Researcher: The target is the CinA C-terminal domain-containing protein from Gammaproteobacteria, and the binder is a 63-residue miniprotein.
Target sequence: MQQILSGSDISGPVQAAVKIGQLLKASGCRVTTAESCTGGWIAQSLTAVPGSSEWFDLGLVTYSNEAKQQYLQVSADTLSRFGAVSEATARQMALGALTAGNADFSMISSGIAGPDGGTADKPVGTVWLAWGVRQGSELTCEAQVYHFDGDREAIRRASVHTALAGLIARLERLQGA
Starting binder sequence: MRTLTIRARRADEAFEAFFDWYAEHYGVSRDDAVEAGNERLQATAVRPDDDDPDYYLYRFTFR

Here is the predicted structure of the unmutated complex.
Amino acid sequence: MQQILSGSDISGPVQAAVKIGQLLKASGCRVTTAESCTGGWIAQSLTAVPGSSEWFDLGLVTYSNEAKQQYLQVSADTLSRFGAVSEATARQMALGALTAGNADFSMISSGIAGPDGGTADKPVGTVWLAWGVRQGSELTCEAQVYHFDGDREAIRRASVHTALAGLIARLERLQGA
Amino acid sequence: MRTLTIRARRADEAFEAFFDWYAEHYGVSRDDAVEAGNERLQATAVRPDDDDPDYYLYRFTFR
């Protein structure tokens, strides 16, 4: 087997997490996760890296609207108006995760992994990912919708890979500046 | 860009107060304020209140 284990679905996220750890450690930054449809897989990938406690302190799995409100302080009216799988909710989850973990970065997943739960407007495979950034007191975020193909496992795996890759890109942008 | 600073214990309370303010200030329904407020929001700053550690100051920056 080639030294790079990119052919293994599980090893792919851990390889991204190793890179994340190197970038966070170099900048003295920390990350928090808030996951719904990925069920803790982003956090698992991060914590598989030895020494990750230096840059990863908290990951939340907020699998219900009530948990999003209670632990991420997402507004009830935002959830009522837009639903859990929406830009507005993902953005508030990203801000809430920064605060809950006292972190410099956050990674968010909220989506419909299936096989049930899709609608015409939000079919199975619809996943909102978001990346929160703290700069002093300023909390900002970027959110992006994806439409992943495949079964529940494939949609969740693609969400995890995309969240981790997105954080790498953002960390590299900030360090390159 | 406009800013509004809200003193609250929690971010969800601050968002709800922002929507209340938005509805009153622009003369729209609460539901319309929730939609427009989320769409226009660009940034949030948060820091502890100097006088009471149970409170935070949330500064919303919006279009």
């Amino acid at each position: 087997m080639q030294q790079i284990l990119s052919g293994s679905d599980i090893s792919g996220p851990v390889q991204a997490a190793v890179k994340i750890g190197q970038l966070l450690k170099a900048s003295g930054c920390r990350v928090t996760t808030a996951e719904s449809c990925t069920g803790g897989w982003i956090a698992q990938s991060l914590t598989a890296v030895p020494g990750s406690s230096e840059w990863f302190d908290l990951g939340l799995v907020t699998y219900s609207n009530e948990a999003k409100q209670q632990y991420l302080q997402v507004s009830a009216d935002t959830l009522s108006r837009f639903g859990a799988v929406s830009e507005a909710t993902a953005r508030q989850m990203a801000l809430g995760a920064l605060t809950a973990g006292n972190a410099d970065f956050s990674m968010i997943s909220s989506g419909i992994a299936g096989p049930d739960g899709g609608t015409a407007d939000k079919p199975v495979g619809t996943v909102w990912l978001a990346w929160g950034v703290r700069q002093g007191s300023e909390l900002t975020c970027e959110a992006q919708v994806y439409h992943f193909d495949g079964d529940r496992e494939a949609i969740r795996r693609a969400s995890v890979h995309t969240a981790l890759a997105g954080l790498i890109a953002r960390l590299e942008r900030l360090q390159g500046a | 860009m406009r800013t509004l600073t809200i003193r609250a214990r929690r971010a969800d309370e601050a968002f709800e107060a922002f929507f209340d303010w938005y509805a009153e200030h622009y003369g729209v329904s609460r539901d319309d304020a929730v939609e427009a407020g989320n769409e226009r929001l660009q940034a949030t700053a948060v820091r502890p209140d100097d006088d009471d550690p149970d409170y935070y100051l949330y500064r919303f920056t919006f279009r």

Modeller: Everything said here about binding, structures and outcomes alike, comes from computational prediction, not from measurement.

Researcher: The first round makes two substitutions in the binder's second helix, R30K and V34H. Arg30 forms a salt bridge with the target's Asp77, and Val34 rests against the target's Asp77 and Arg81. How does the pair fare?

Modeller: It underperforms the start in silico by a wide margin, so the starting design remains the running best. The model no longer places the binder reliably, so there are no new contacts to read. Lysine keeps the positive charge, whereas histidine replaces a greasy side chain with a polar one; that may be the costlier change, but the round doesn't separate them.

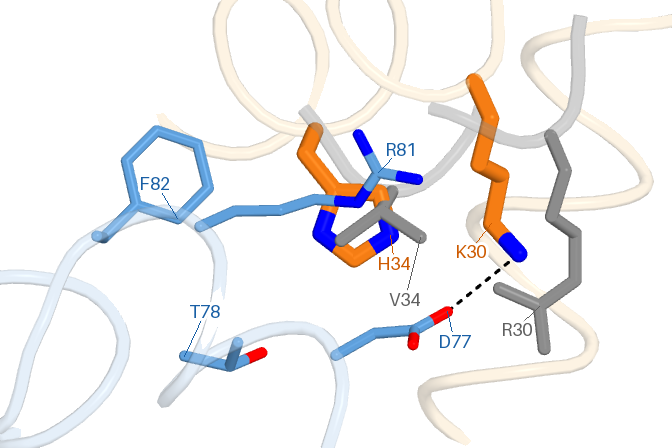
Close-up of R30K and V34H, with the old side chains gray, the new ones orange and the target's Asp77, Thr78, Arg81 and Phe82 blue. Each close-up shows one of several predicted models, with close polar atoms joined by dashes; a bond that most other predictions lack is treated as absent in the text.

Researcher: Next come F19R in the first helix and A43S in the second strand. Phe19 lightly touches the target's Ser75, Thr78 and Gln92, while Ala43 grazes its Glu138, Leu139 and Thr140. What happens?

Modeller: By the score, the variant is far inferior, and the running best stands. Again the predicted complex has no dependable arrangement. One possible reason is that F19R puts a charge where there was an aromatic ring, though A43S could share the blame.

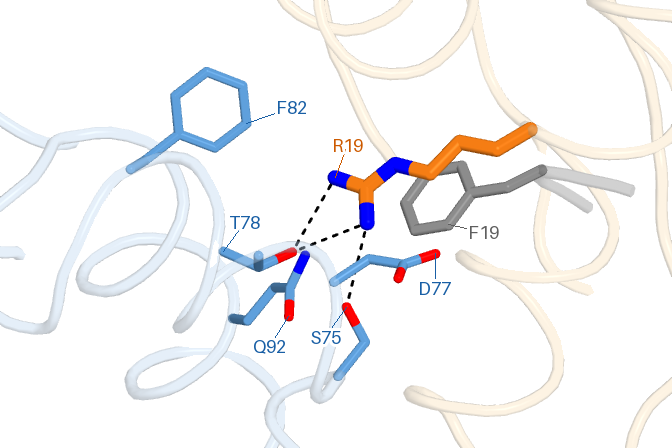
Close-up of F19R near the target's Ser75, Asp77, Thr78, Phe82 and Gln92.

Researcher: Now A11S in the first helix, with V34I in the second. Ala11 rests against the target's Gln73 and hydrogen-bonds to it through its own backbone; Val34 still lies against Asp77 and Arg81. Where does this land?

Modeller: Far below the running best, which is unchanged. Yet the contacts look intact: Ser11 keeps the backbone hydrogen bond and adds side-chain ones to Gln73, and Ile34 touches the same two target residues as valine did. The contacts don't explain the drop.

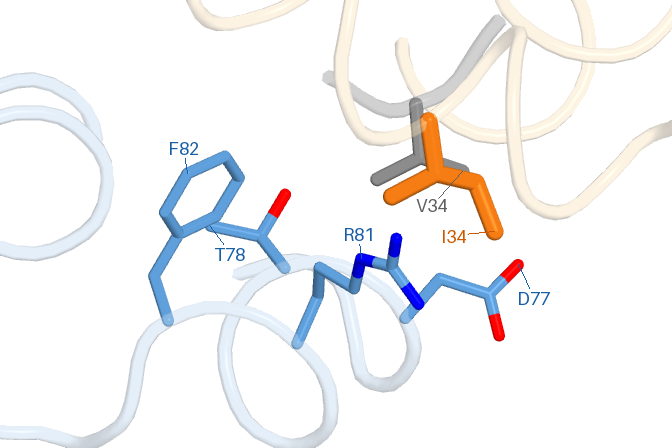
Close-up of V34I near the target's Asp77, Thr78, Arg81 and Phe82.

Researcher: The next round replaces two acids, with E16V in the first helix and E35L in the second. Glu16 hydrogen-bonds to the target's Ser75 and to the backbone of Ala76 and Asp77, despite lying close to Asp77's like charge. Glu35 forms a salt bridge with the target's Arg81 and sits against Phe82. Does the variant hold up?

Modeller: No, it is much inferior by the score, and the running best carries on. The predicted placement can't be trusted. Neither valine nor leucine can replace the hydrogen bonds or the salt bridge those acids made, which probably matters, but the round can't say which loss weighs more.

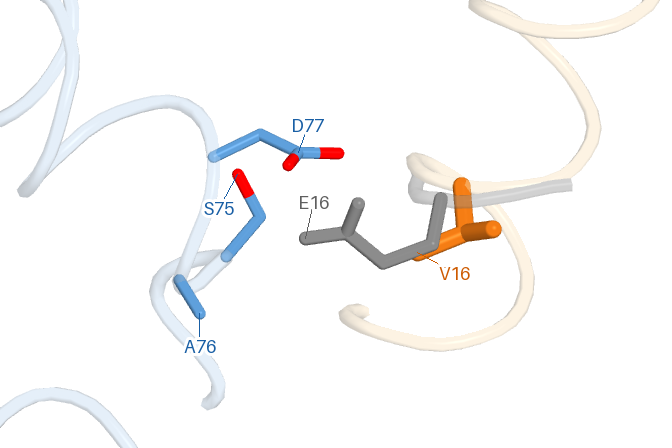
Close-up of E16V near the target's Ser75, Ala76 and Asp77.

Researcher: At the start of the first helix, R10M and D12L come together. Arg10, in the loop just before it, uses its side chain to hydrogen-bond to the backbone of the target's Gln69 and also touches Gln73. Asp12 pairs backbone to backbone with Gln73 and rests against it. What do the predictions show?

Modeller: The score is about level with the running best, which is kept. The binder, however, is predicted to sit differently on the target: Met10 just reaches the target's Gln44, and Leu12 its Ile4. Two charged residues have become greasy ones, which may weaken the preference for the original site. A level score in a different pose says little about what that site accepts.

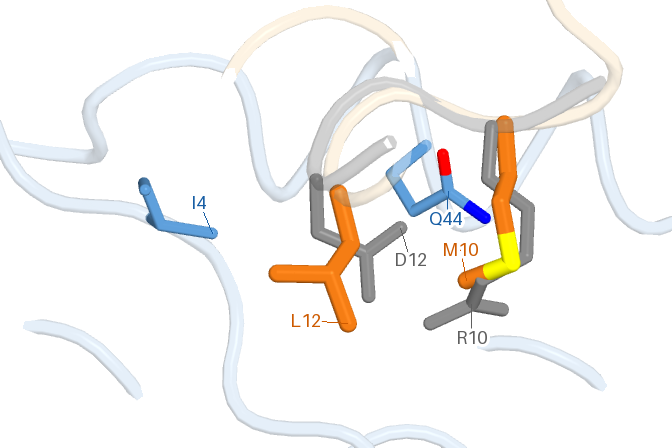
Close-up of R10M and D12L, with the old binder laid onto the new pose and the target's Ile4 and Gln44 drawn.

Researcher: Four substitutions follow: D12N, R30K, T44V and D54R. Asp12 and Arg30 have the Gln73 and Asp77 contacts already described. Thr44, in the second strand, pairs backbone to backbone with the target's Leu139, and Asp54, in a loop, has no lasting target contact. How does the set score?

Modeller: It underperforms heavily in silico, leaving the running best in place. Lys30 keeps the salt bridge, Val44 keeps the backbone pairing, and Arg54 still has no steady partner. Asn12 stays against Gln73 but loses its backbone pairing. Ala43 now rests on the target's Glu138, while Arg10 and Ala11 lose their hydrogen bonds and the binder's Asn38 leaves Phe82. Losing aspartate's negative charge may loosen this edge, but four changes came at once.

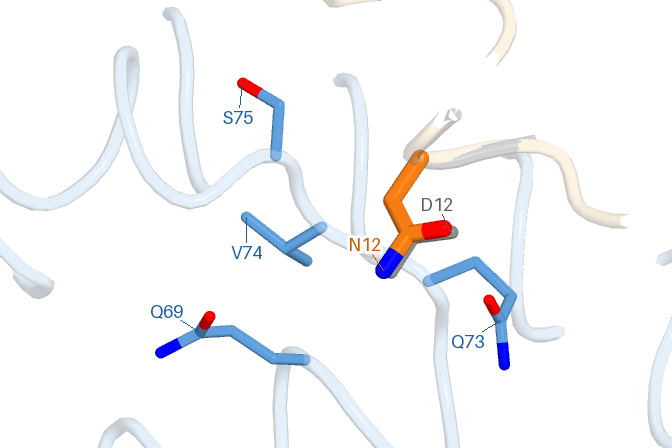
Close-up of D12N near the target's Gln69, Gln73, Val74 and Ser75.

Researcher: D12N appears again, this time with A45S. Asp12 is as before, and Ala45, in the second strand, makes slight contact with the target's Ser137 and Glu138. What is the result?

Modeller: The running best survives, because this pair is far inferior by the score. Asn12 keeps both its backbone pairing and its contact with Gln73, and Ser45 grazes the same residues as alanine. Nothing in the contacts accounts for so large a fall.

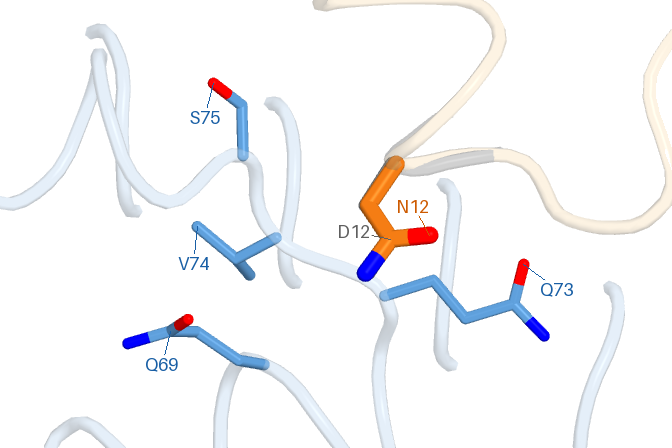
Close-up of D12N, here paired with A45S, near the target's Gln69, Gln73, Val74 and Ser75.

Researcher: A broader round combines A11E, F19Q, A45M and V46D. Ala11, Phe19 and Ala45 have the contacts already given. Val46, in the second strand, pairs backbone to backbone with the target's Ser137 and lies against Leu139. Does this compete?

Modeller: It falls far short of the running best, which doesn't change. The model finds no convincing arrangement for the complex. V46D puts a negative charge where a greasy side chain met Leu139, a plausible penalty, though any of the four could contribute.

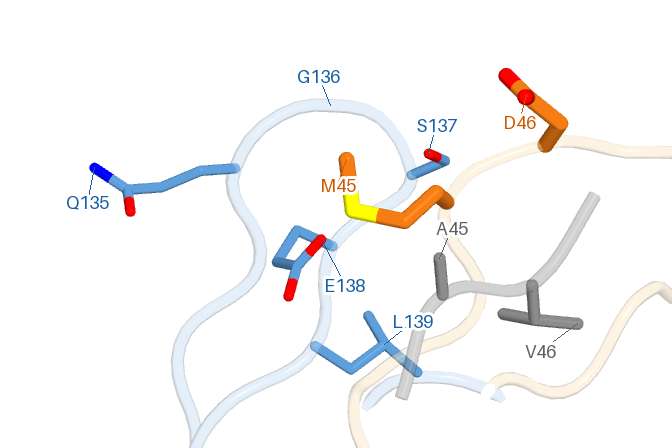
Close-up of A45M and V46D, with the variant laid onto the earlier design's pose near the target's Gln135, Gly136, Ser137, Glu138 and Leu139.

Researcher: The next pair is A11L and R30K. Ala11 touches only the target's Gln73, and Arg30 holds its salt bridge with Asp77. What changes?

Modeller: This variant outperforms the running best in silico and replaces it, so Leu11 and Lys30 are carried forward. Leu11 keeps the contacts with Gln73 and also reaches the target's Leu95; Lys30 preserves the salt bridge. Arg10 gains a hydrogen bond to the backbone of Gln70, and Ala43 settles against Glu138. The larger greasy side chain meeting Leu95 probably helps, but the gain belongs to the pair.

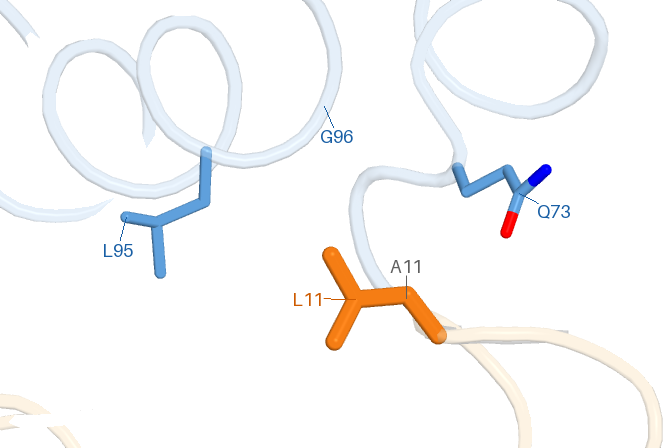
Close-up of A11L near the target's Gln73, Leu95 and Gly96.

Researcher: On that new background come R10Y, D12F, F19Q and L41E. Arg10 now bonds to the backbone of both Gln69 and Gln70, Asp12 pairs with Gln73, Phe19 has its light contacts, and Leu41, in a loop, grazes the target's Arg91. How do they do together?

Modeller: They are far inferior by the score, and the design with Leu11 and Lys30 stays ahead. No trustworthy pose emerges. Trading two charged residues for aromatics at positions 10 and 12 may upset the contacts around Gln73, but the other two substitutions are just as open to suspicion.

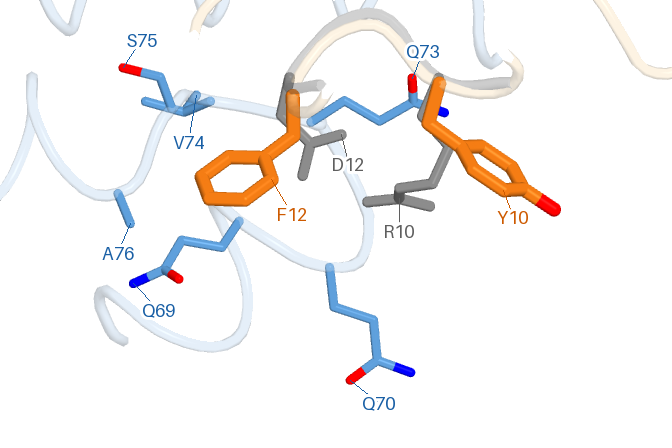
Close-up of R10Y and D12F, with the variant laid onto the earlier design's pose near the target's Gln69, Gln70, Gln73, Val74, Ser75 and Ala76.

Researcher: Then L11K and F15L, both in the first helix. Leu11 touches the target's Gln73 and Leu95, and Phe15 lies against its Gln92. What is the verdict?

Modeller: A large loss in silico, with the running best untouched. The predicted interface is no longer well defined. L11K sets a charge where leucine met Leu95, which may be unfavorable, while F15L gives up an aromatic ring; their effects can't be told apart.

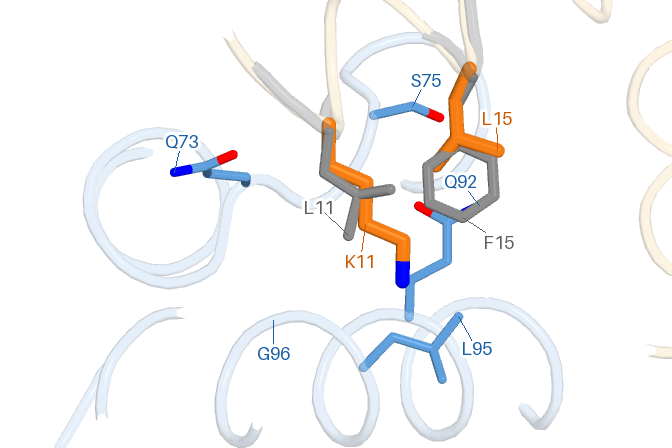
Close-up of L11K and F15L, with the variant laid onto the earlier design's pose near the target's Gln73, Ser75, Gln92, Leu95 and Gly96.

Researcher: D12N returns, now with V46Q. Asp12 pairs with Gln73, and Val46 combines its backbone pairing to Ser137 with contact to Leu139. Does the new partner matter?

Modeller: The pair still underperforms by a wide margin, and the running best holds. Asn12 retains aspartate's contacts. Gln46 keeps the backbone pairing and gains a hydrogen bond to the target's Thr99, but gives up Leu139. On contacts alone, that exchange doesn't clearly explain such a deficit.

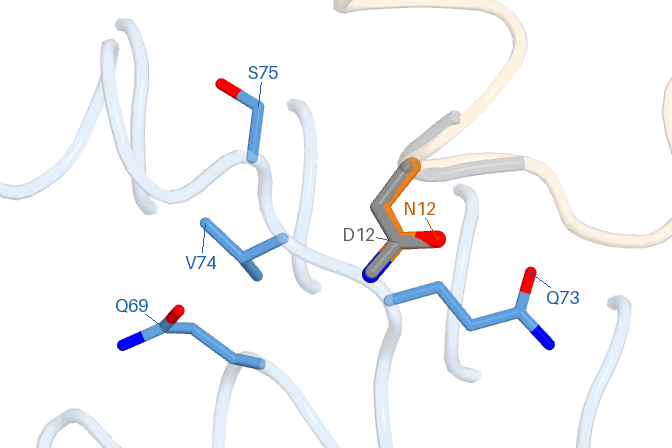
Close-up of D12N, here paired with V46Q, near the target's Gln69, Gln73, Val74 and Ser75.

Researcher: Another four arrive together: R10F, L11I, F19K and L41Q. The old residues hold the contacts already described, from Arg10's hydrogen bonds to Leu41's slight touch on Arg91. Where does the score go?

Modeller: Well below the running best, which remains in force. The model can't settle how the two proteins meet. Phenylalanine can't make Arg10's side-chain hydrogen bonds, a likely handicap, but the round doesn't isolate it.

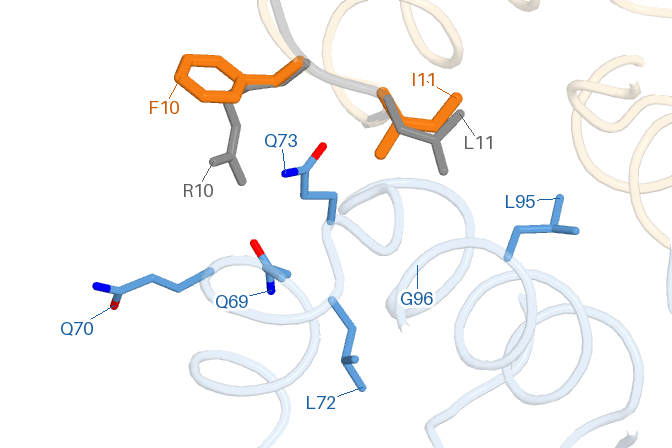
Close-up of R10F and L11I, with the variant laid onto the earlier design's pose near the target's Gln69, Gln70, Leu72, Gln73, Leu95 and Gly96.

Researcher: The following set is F15L, F19L, D31P and A45G. Phe15 rests on Gln92, Phe19 and Ala45 make light contacts, and Asp31, in the second helix, just touches the target's Arg81. What do the predictions say?

Modeller: The set is far inferior by the score, so nothing is adopted, and its predicted pose is unreliable. Two aromatic rings disappear at once, which may leave the first helix with too little bulk against the target, though D31P and A45G are also in play.

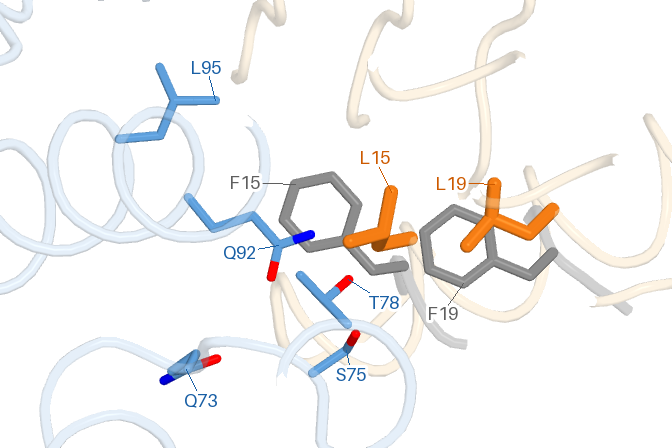
Close-up of F15L and F19L near the target's Gln73, Ser75, Thr78, Gln92 and Leu95.

Researcher: Now R40G, T44V, A45S and V46Q. Arg40, in the second helix, has no lasting target contact. Thr44 and Val46 pair by backbone with Leu139 and Ser137, Val46 also touches Leu139, and Ala45 only brushes Ser137 and Glu138. How does this strand respond?

Modeller: The variant is superior by the score and becomes the running best, so all four are kept. Gly40 still touches nothing steadily. Val44 and Gln46 preserve the backbone pairings, Gln46 lies against Thr99, and Ser45 sits more firmly on Ser137. Phe15 also gains contact with Ser75. Polar side chains facing polar Ser137 and Thr99 may suit this edge, but the credit is shared.

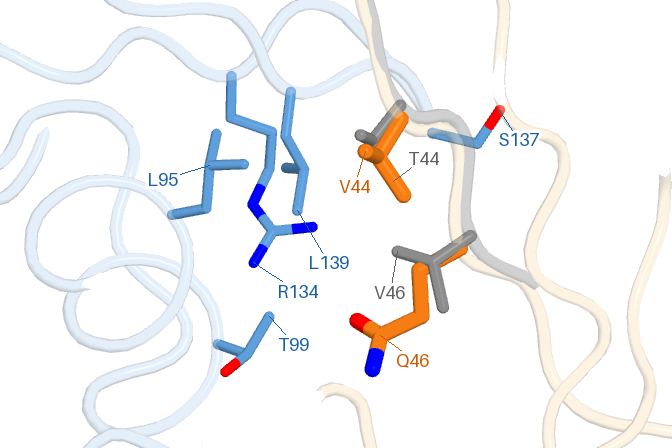
Close-up of T44V and V46Q near the target's Leu95, Thr99, Arg134, Ser137 and Leu139.

Researcher: On that design come F19Q, E35Q, L41A and V44T. Phe19 and Leu41 have their slight contacts, Glu35 its salt bridge with Arg81 and contact with Phe82, and Val44 its backbone pairing with Leu139. What is the outcome?

Modeller: It is far inferior in silico, and the running best stays. No dependable pose is predicted. Glutamine lacks the charge for Glu35's salt bridge, a probable cost, although the four changes aren't separated.

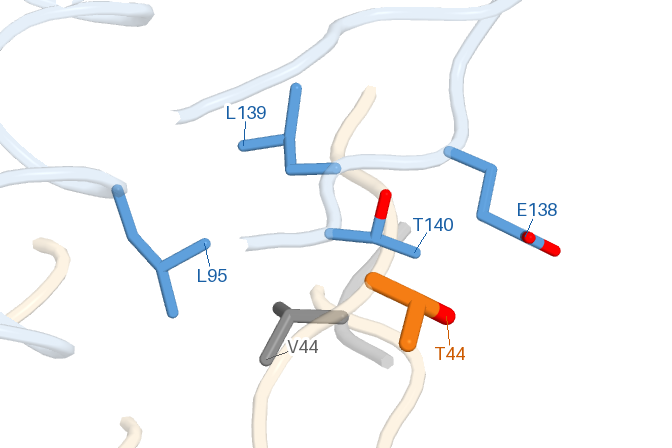
Close-up of V44T, with the variant laid onto the earlier design's pose near the target's Leu95, Glu138, Leu139 and Thr140.

Researcher: That was the last round. Which design finishes on top?

Modeller: The one carrying A11L, R30K, R40G, T44V, A45S and V46Q. It is far superior to the start by the score, and its predicted interface is confident.
Final binder sequence: MRTLTIRARRLDEAFEAFFDWYAEHYGVSKDDAVEAGNEGLQAVSQRPDDDDPDYYLYRFTFR

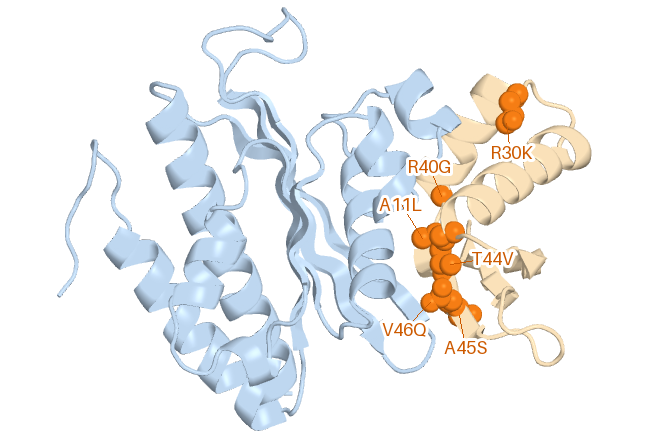
The whole final complex, with the target pale blue, the binder pale orange and the side chains that differ from the start shown as orange spheres.

Researcher: So what does this target want from a binder?

Modeller: The predictions favor a first helix that meets Gln73 and Leu95 with a greasy side chain at position 11. Leucine is in the best design; serine, glutamate, lysine and isoleucine all appear in losing sets. Position 12 favors aspartate: D12N loses in three different combinations, while its partners R30K, T44V, A45S and V46Q all recur in winning ones. That points to D12N without proving it. Arg10 is best kept for its hydrogen bonds, and Phe15 and Phe19 for their aromatic bulk, since no replacement at these three positions improves the score.

Charge matters around Asp77 and Arg81. Position 30 needs a positive side chain, and lysine serves. Glu35 answers Arg81, and Glu16 supplies hydrogen bonds near Ser75; replacing either acid accompanies a large loss. Val34 is also worth keeping, although the failure of V34I, tested beside A11S, is unexplained.

On the second strand, the backbone pairings with Ser137 and Leu139 should stay, with valine at 44, serine at 45 and glutamine at 46 as the favored set. What to avoid is an acid at 46, a charge in place of Phe19 or Leu11, and the loss of Glu35's charge. Most of these warnings come from combined substitutions, so they are leads for single-change tests, not settled rules.